Antibody substitutions against a Methanomicrobiales zinc-finger domain

The target is a transcription factor zinc-finger domain-containing protein from Methanomicrobiales, possibly just one domain of it: MNGVNSCPRCSGHAVFKIEPSGRSHKSGYFQCPNCGLKLGEVVATNAVPDSAIQEYAAISWDRKAQRWRPEDE

The starting antibody Fv is: VH: EVQLVQSGAEVKKPGSSVKVSCKASGYTLSRNLIHWVRQAPGQSLEWIGYIDPYNGKTDYNQKFKNRATLTVDNPTNTAYMELSSLRSEDTAFYYCVNFGHNSAYWGQGTLVTVSS VL: DIQLTQSPSTLSASVGDRVTITCRASESLSYNNYNYLTWFQQKPGKAPKLLMYAASKLASGVPSRFSGSGSGTEFTLTISSLQPDDFATYYCQQYYDLSRSFGQGTKVEVK

Backbone model:
Amino acid sequence: MNGVNSCPRCSGHAVFKIEPSGRSHKSGYFQCPNCGLKLGEVVATNAVPDSAIQEYAAISWDRKAQRWRPEDE
Amino acid sequence: EVQLVQSGAEVKKPGSSVKVSCKASGYTLSRNLIHWVRQAPGQSLEWIGYIDPYNGKTDYNQKFKNRATLTVDNPTNTAYMELSSLRSEDTAFYYCVNFGHNSAYWGQGTLVTVSS
Amino acid sequence: DIQLTQSPSTLSASVGDRVTITCRASESLSYNNYNYLTWFQQKPGKAPKLLMYAASKLASGVPSRFSGSGSGTEFTLTISSLQPDDFATYYCQQYYDLSRSFGQGTKVEVK
Repeated sequence: MNGVNSCPRCSGHAVFKIEPSGRSHKSGYFQCPNCGLKLGEVVATNAVPDSAIQEYAAISWDRKAQRWRPEDE
Repeated sequence: EVQLVQSGAEVKKPGSSVKVSCKASGYTLSRNLIHWVRQAPGQSLEWIGYIDPYNGKTDYNQKFKNRATLTVDNPTNTAYMELSSLRSEDTAFYYCVNFGHNSAYWGQGTLVTVSS
Repeated sequence: DIQLTQSPSTLSASVGDRVTITCRASESLSYNNYNYLTWFQQKPGKAPKLLMYAASKLASGVPSRFSGSGSGTEFTLTISSLQPDDFATYYCQQYYDLSRSFGQGTKVEVK
């Protein structure tokens, strides 16, 4: 469904967000509302259902979260 | 242990600026956001904004957007809040805060008094 | 911008009373079975102390007489048997987005 792995920066619980990207496109991504980490952005035309964008963004978040490293560590 | 230690109390004239510092110890500042919250004596908590020390991104409560500036100095592990064009209504305790997903670490607060 | 309204603003109570404080949000604070709501306790002259997160989970070191419930736009904090240490002001806070709106506070004072 809609769950993603815990935020790799802060262990918080990310939320799916979708917003316009110009007139004909939209951007979907997961963002942790605790620390602001944003992973897994997907840009698609307005015709693509939000649920499909969410599925792709969730897969992308989980892949990127596995590789995420703090730069100053 | 995680600590946020703020600079001391300030007395300011209307129209001037104040800059409050917030030094973190027990963790690296860039691991999470630093929020700033104020509270006028006897009043409610009011969110000012945050800065992400990792990438420098800021966002502000609309009320403060043109007067507040949040910065960080990563080498000294210190965050700063500057508030300009001070008015008497800005008299308050100012806090820096690290909001974890299941924790919250508040600085001790800095009283800023604005009087003519 | 998510607005939070607490009720009551002030509550007079005696030691041993059951106390309930309500927080109403202008938008849902729930996503994927998680509630992005925090409760803080504040005593005069001190910074707020974290009491509960995720609407219903106790923060470390907080007594079990505190409990939280609710979802969506309606949340409650309950103290099952008020103790002298519990006379304080309580704030709800949302963390559904990166802003941190607070309720106006509920002062619990001696009857």

The site centres on the target's R9 to K17 and Q31 to G36. Initially, the heavy chain meets target R9, the C10 to G12 loop, N34 and C35, while the light chain covers H13, V15 and P33. Numbering is sequential along each chain, and each variant is compared with the parent, the best design so far. All structures and binding effects here are model predictions, not experimental findings.

What happens with heavy-chain S30N, L33Y and H101Y plus light-chain Y36G?

Result: Predicted affinity falls sharply, and no reliable pose emerges. In the parent, heavy-chain S30, L33 and H101 contact target R9, C35 and the C10 to G12 loop, respectively. Light-chain Y36 lies against target H13, V15 and P33, packing that glycine cannot supply, though no single substitution can be blamed.

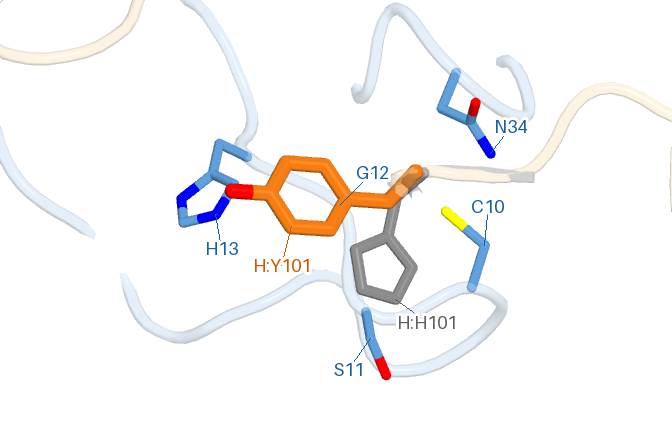
Heavy-chain H101Y, overlaid on the parent's pose near target C10 to H13, with the old side chain gray, the new one orange and target residues blue. Throughout, dashed lines are the polar contacts of just the one model drawn; a bond that most other predictions lack is treated as absent in the text.

How does light-chain R100I fare?

Result: The modelled interface deteriorates. This CDR-L3 arginine hydrogen-bonds to the backbone of target P33 and N34, whereas isoleucine has no side-chain donor and keeps no stable contact. Heavy-chain backbone bonds to target R9 also disappear, and a new salt bridge from light-chain D97 to target K17 evidently does not compensate.

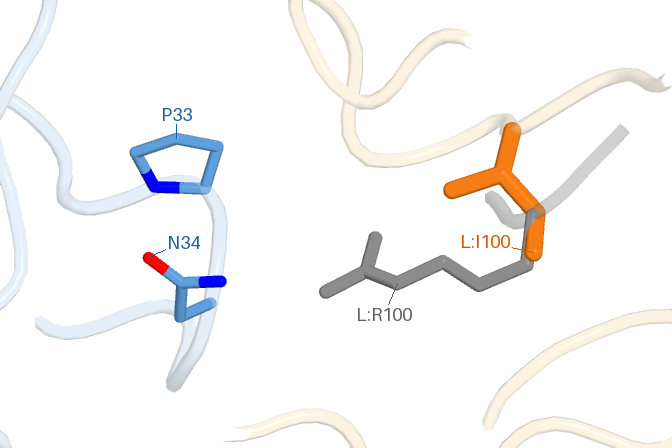
Light-chain R100I beside target P33 and N34.

What follows from heavy-chain S30G, D52G and G100E?

Result: The variant is far inferior by the score and has no dependable pose. Glycine removes the carboxylate that pairs heavy-chain D52 with target R9, and may loosen CDR-H1, where the S30 backbone bonds to that arginine. Glutamate at heavy-chain 100 could also crowd target N34.

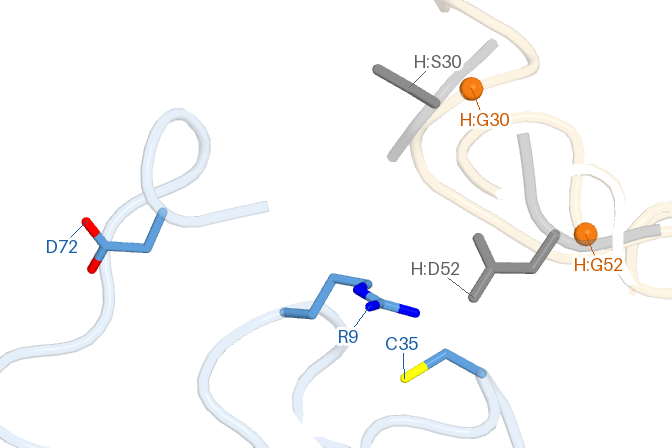
Heavy-chain S30G and D52G with target R9, C35 and D72.

What does light-chain N32D do?

Result: Predicted affinity is essentially unchanged, so the parent stays. The asparagine only grazes target N2 and G3, while aspartate accepts hydrogen bonds from the G3 backbone and H13. Heavy-chain R31 meanwhile loses its packing against target P70. The new bonds may gain little because they replace bonds to water.

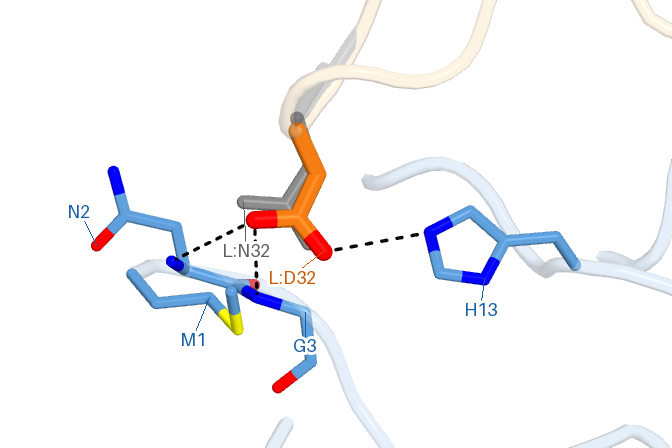
Light-chain N32D near target M1, N2, G3 and H13.

How about heavy-chain L33A with light-chain Y31D and N32D?

Result: The modelled interface deteriorates badly, leaving the pose uncertain. Alanine shortens the leucine resting on target C35, and Y31D removes a ring that packs against target V15 and F16 and hydrogen-bonds to Q54. Since N32D alone is neutral, suspicion falls on these changes or on the combination.

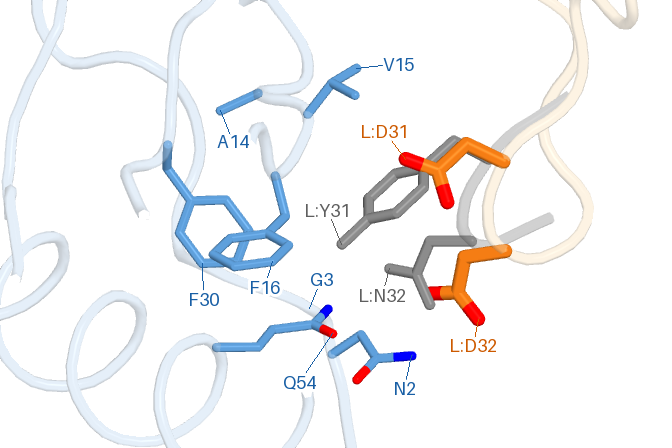
Light-chain Y31D and N32D, overlaid on the parent's pose near target G3, V15, F16 and Q54.

What comes of heavy-chain Y54R and H101P with light-chain Y34D and Y96K?

Result: Predicted affinity rises, and this variant becomes the parent. Light-chain D34 adds a hydrogen bond to target H13, where tyrosine only packed, and light-chain 96 still just brushes target V15 and P33. Heavy-chain P101 gives up histidine's bond to the target C10 backbone but may stiffen CDR-H3. Heavy-chain 54 moves from target E71 to R9, despite the like charge, and heavy-chain S30 and D52 lose their bonds to R9. These mixed changes do not clearly explain the gain.

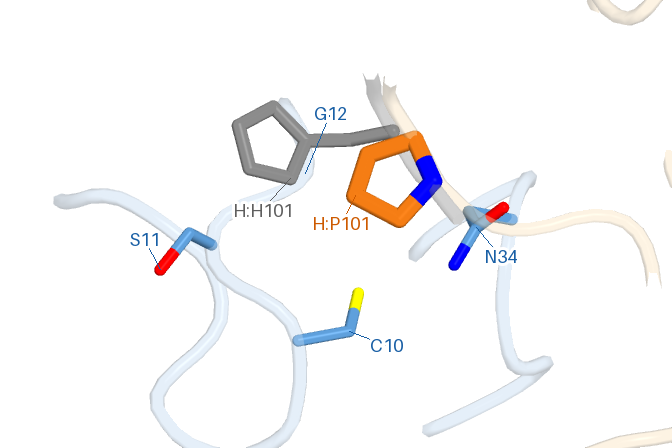
Heavy-chain H101P beside target C10, S11, G12 and N34.

What is the effect of light-chain Y36H?

Result: Predicted affinity falls steeply. Tyrosine hydrogen-bonds to the target H13 backbone and packs against V15 and P33, but histidine makes only glancing contact with them. This lone substitution suggests that the position needs tyrosine's reach, hydroxyl and broad ring.

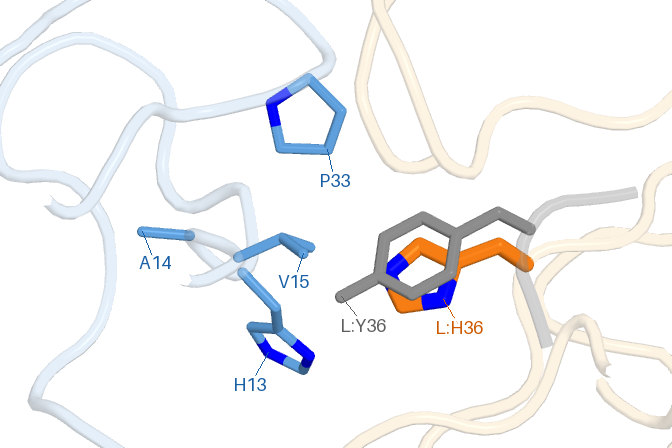
Light-chain Y36H among target H13, A14, V15 and P33.

Where do heavy-chain L33Y and P101G with light-chain Y95L and D97Y lead?

Result: By the score this variant is much inferior, and its pose is unresolved. Tyrosine may be too bulky for leucine's place against target C35, and glycine probably makes CDR-H3 more flexible. Light-chain Y95 and D97 have only faint contacts in the parent, around target P33, so their share is unclear.

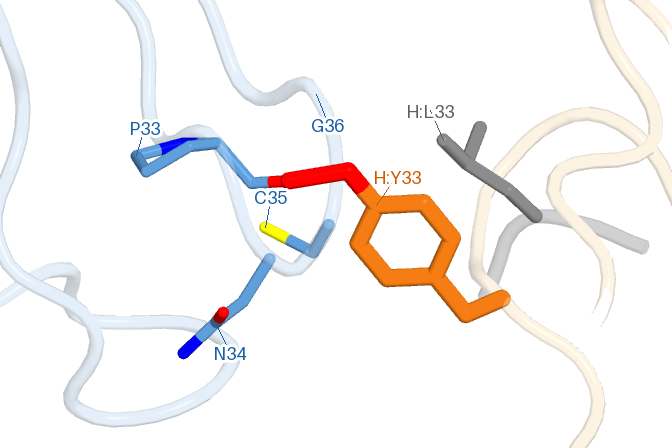
Heavy-chain L33Y near target P33 to G36.

What about light-chain Y36D, D97G and L98Y?

Result: The modelled interface deteriorates severely, with no trustworthy pose. Aspartate puts a short, charged group where Y36 covers nonpolar target V15 and P33. L98Y enlarges a side chain already against target P33 and G36, and D97G removes an acid near target K17. Losing Y36 might suffice, given the Y36H result.

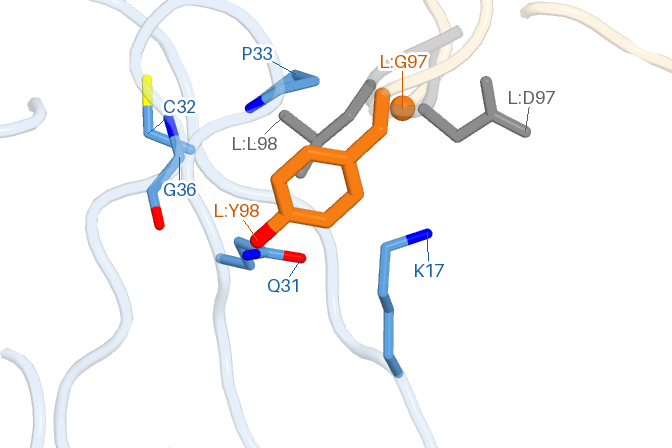
Light-chain L98Y and D97G, overlaid on the parent's pose near target K17, Q31, P33 and G36.

How do heavy-chain N32Y and light-chain Y31T and N32P perform?

Result: The modelled interface improves, and all three are carried forward. Heavy-chain Y32 rests on target C10, where asparagine merely skimmed N34 and C35. Light-chain T31 gives up tyrosine's contacts with target V15, F16 and Q54, while P32 shifts from target G3 to M1 and N2. Light-chain N33 and Y36 gain hydrogen bonds to the backbone of target V4 and A14, respectively, though light-chain D34 loses its bond to H13. Proline may be reshaping CDR-L1, but the credit cannot be divided.

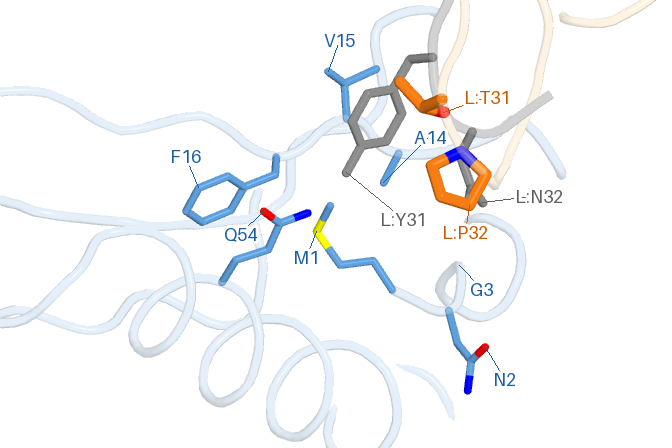
Light-chain Y31T and N32P near target M1 to G3, V15, F16 and Q54.

What does heavy-chain Y32L bring?

Result: This variant is superior by the score and becomes the parent. Tyrosine packs against target C10 alone, whereas leucine also nestles against N34 and C35. The backbones of heavy-chain L33, F99 and G100 gain hydrogen bonds to target N34. A compact, branched hydrophobe probably lets the heavy-chain loops settle closer.

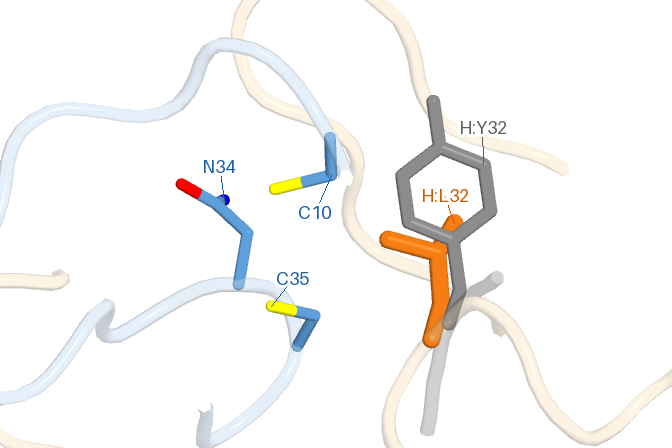
Heavy-chain Y32L beside target C10, N34 and C35.

What happens with heavy-chain R31V and G100N plus light-chain D34S and D97V?

Result: Predicted affinity falls a long way, and no convincing pose is found. In the current parent, light-chain D34 again hydrogen-bonds to target H13 and light-chain D97 pairs with target K17, and both acids are removed. A side chain at heavy-chain 100 might disturb its backbone bond to target N34. Heavy-chain R31 has only marginal contacts to lose.

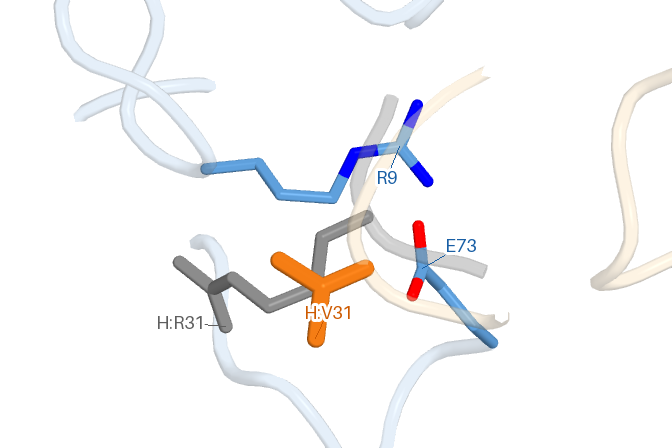
Heavy-chain R31V with target R9 and E73.

How do heavy-chain L33A and P101H with light-chain P32N turn out?

Result: The modelled interface deteriorates greatly, and the pose cannot be settled. Alanine offers less surface than leucine to target N34 and C35. Heavy-chain P101 now packs against target S11, G12 and N34, and light-chain P32 lightly touches N2 and G3. Reverting both prolines may relax their loops, but that effect is not isolated.

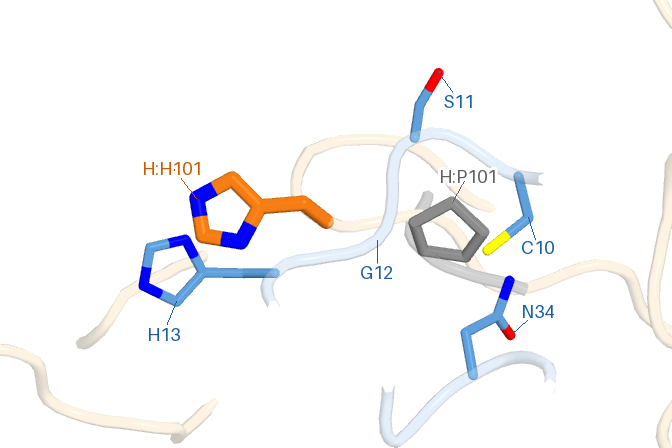
Heavy-chain P101H near target C10 to H13 and N34.

What follows from heavy-chain L32H, R54Y and P101H with light-chain N33G?

Result: The variant is markedly inferior by the score. The pose shifts, with heavy-chain H32 retaining only target N34 from leucine's contacts and H101 moving to target H13. Heavy-chain Y54 trades the salt bridge with target E73 for packing and a bond to the P70 backbone. Light-chain G33 loses the contacts with target G3 and V4. Heavy-chain D52 regains target R9, but heavy-chain F99 and G100 release N34 and light-chain D34 loses its H13 bond, suggesting that the centre of the interface has loosened.

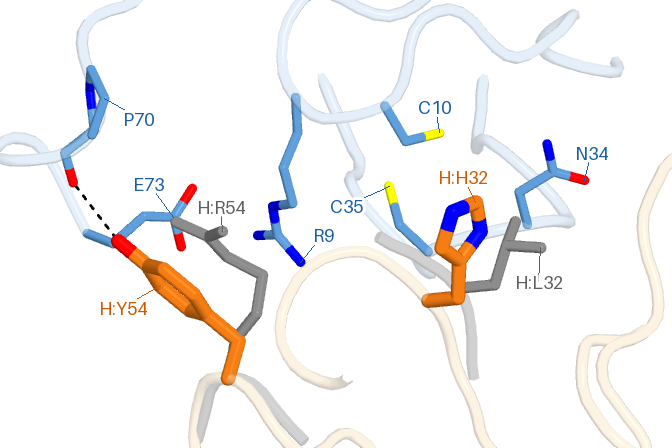
Heavy-chain R54Y and L32H near target R9, C10, N34, C35, P70 and E73, with the parent overlaid on the new pose.

What comes of heavy-chain L33F with light-chain D97E and R100L?

Result: Predicted affinity falls heavily, without a credible pose. Phenylalanine may crowd target N34 and C35, and glutamate keeps the charge but lengthens the link to target K17. Leucine cannot reproduce arginine's hydrogen bond to the target P33 backbone, echoing R100I.

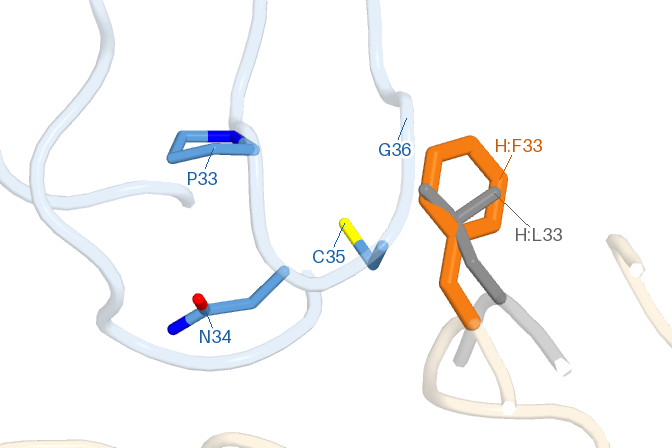
Heavy-chain L33F near target P33 to G36.

The best design overall is the heavy-chain Y32L variant, which is far superior to the start by the score and has a confidently modelled interface. Relative to the start, it carries heavy-chain N32L, Y54R and H101P and light-chain Y31T, N32P, Y34D and Y96K: VH: EVQLVQSGAEVKKPGSSVKVSCKASGYTLSRLLIHWVRQAPGQSLEWIGYIDPRNGKTDYNQKFKNRATLTVDNPTNTAYMELSSLRSEDTAFYYCVNFGPNSAYWGQGTLVTVSS VL: DIQLTQSPSTLSASVGDRVTITCRASESLSTPNDNYLTWFQQKPGKAPKLLMYAASKLASGVPSRFSGSGSGTEFTLTISSLQPDDFATYYCQQYKDLSRSFGQGTKVEVK

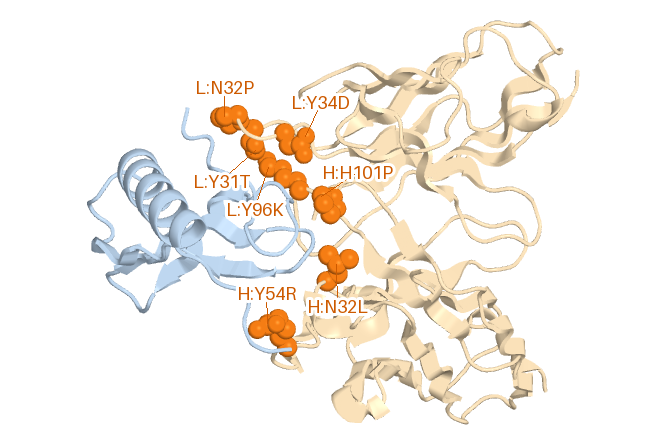
The final complex, with the target pale blue, the binder pale orange and side chains that differ from the start as orange spheres.

So what does this target want? The predictions favor a close fit around its C10 and P33 to C35, with leucine at heavy-chain 32 and the backbones of heavy-chain 33, 99 and 100 bonded to target N34. They also favor tyrosine at light-chain 36, spanning target H13 to V15 and P33, and arginine at light-chain 100, bonding to the target P33 backbone. Single substitutions support these three side chains.

The other preferences rest on combined changes. They are leucines at heavy-chain 33 and light-chain 98 for packing, glycine and proline at heavy-chain 100 and 101, and arginine at heavy-chain 54 opposite target E73. Light-chain N33 supplies a bond to the target V4 backbone, and aspartates at light-chain 34 and 97 meet target H13 and K17.

The predictions argue against shrinking light-chain Y36 or making light-chain R100 hydrophobic and, less directly, against alanine or aromatic rings at heavy-chain 33. Extra hydrogen bonds at the rim need not raise predicted affinity, so the fit around target P33 and N34 deserves priority.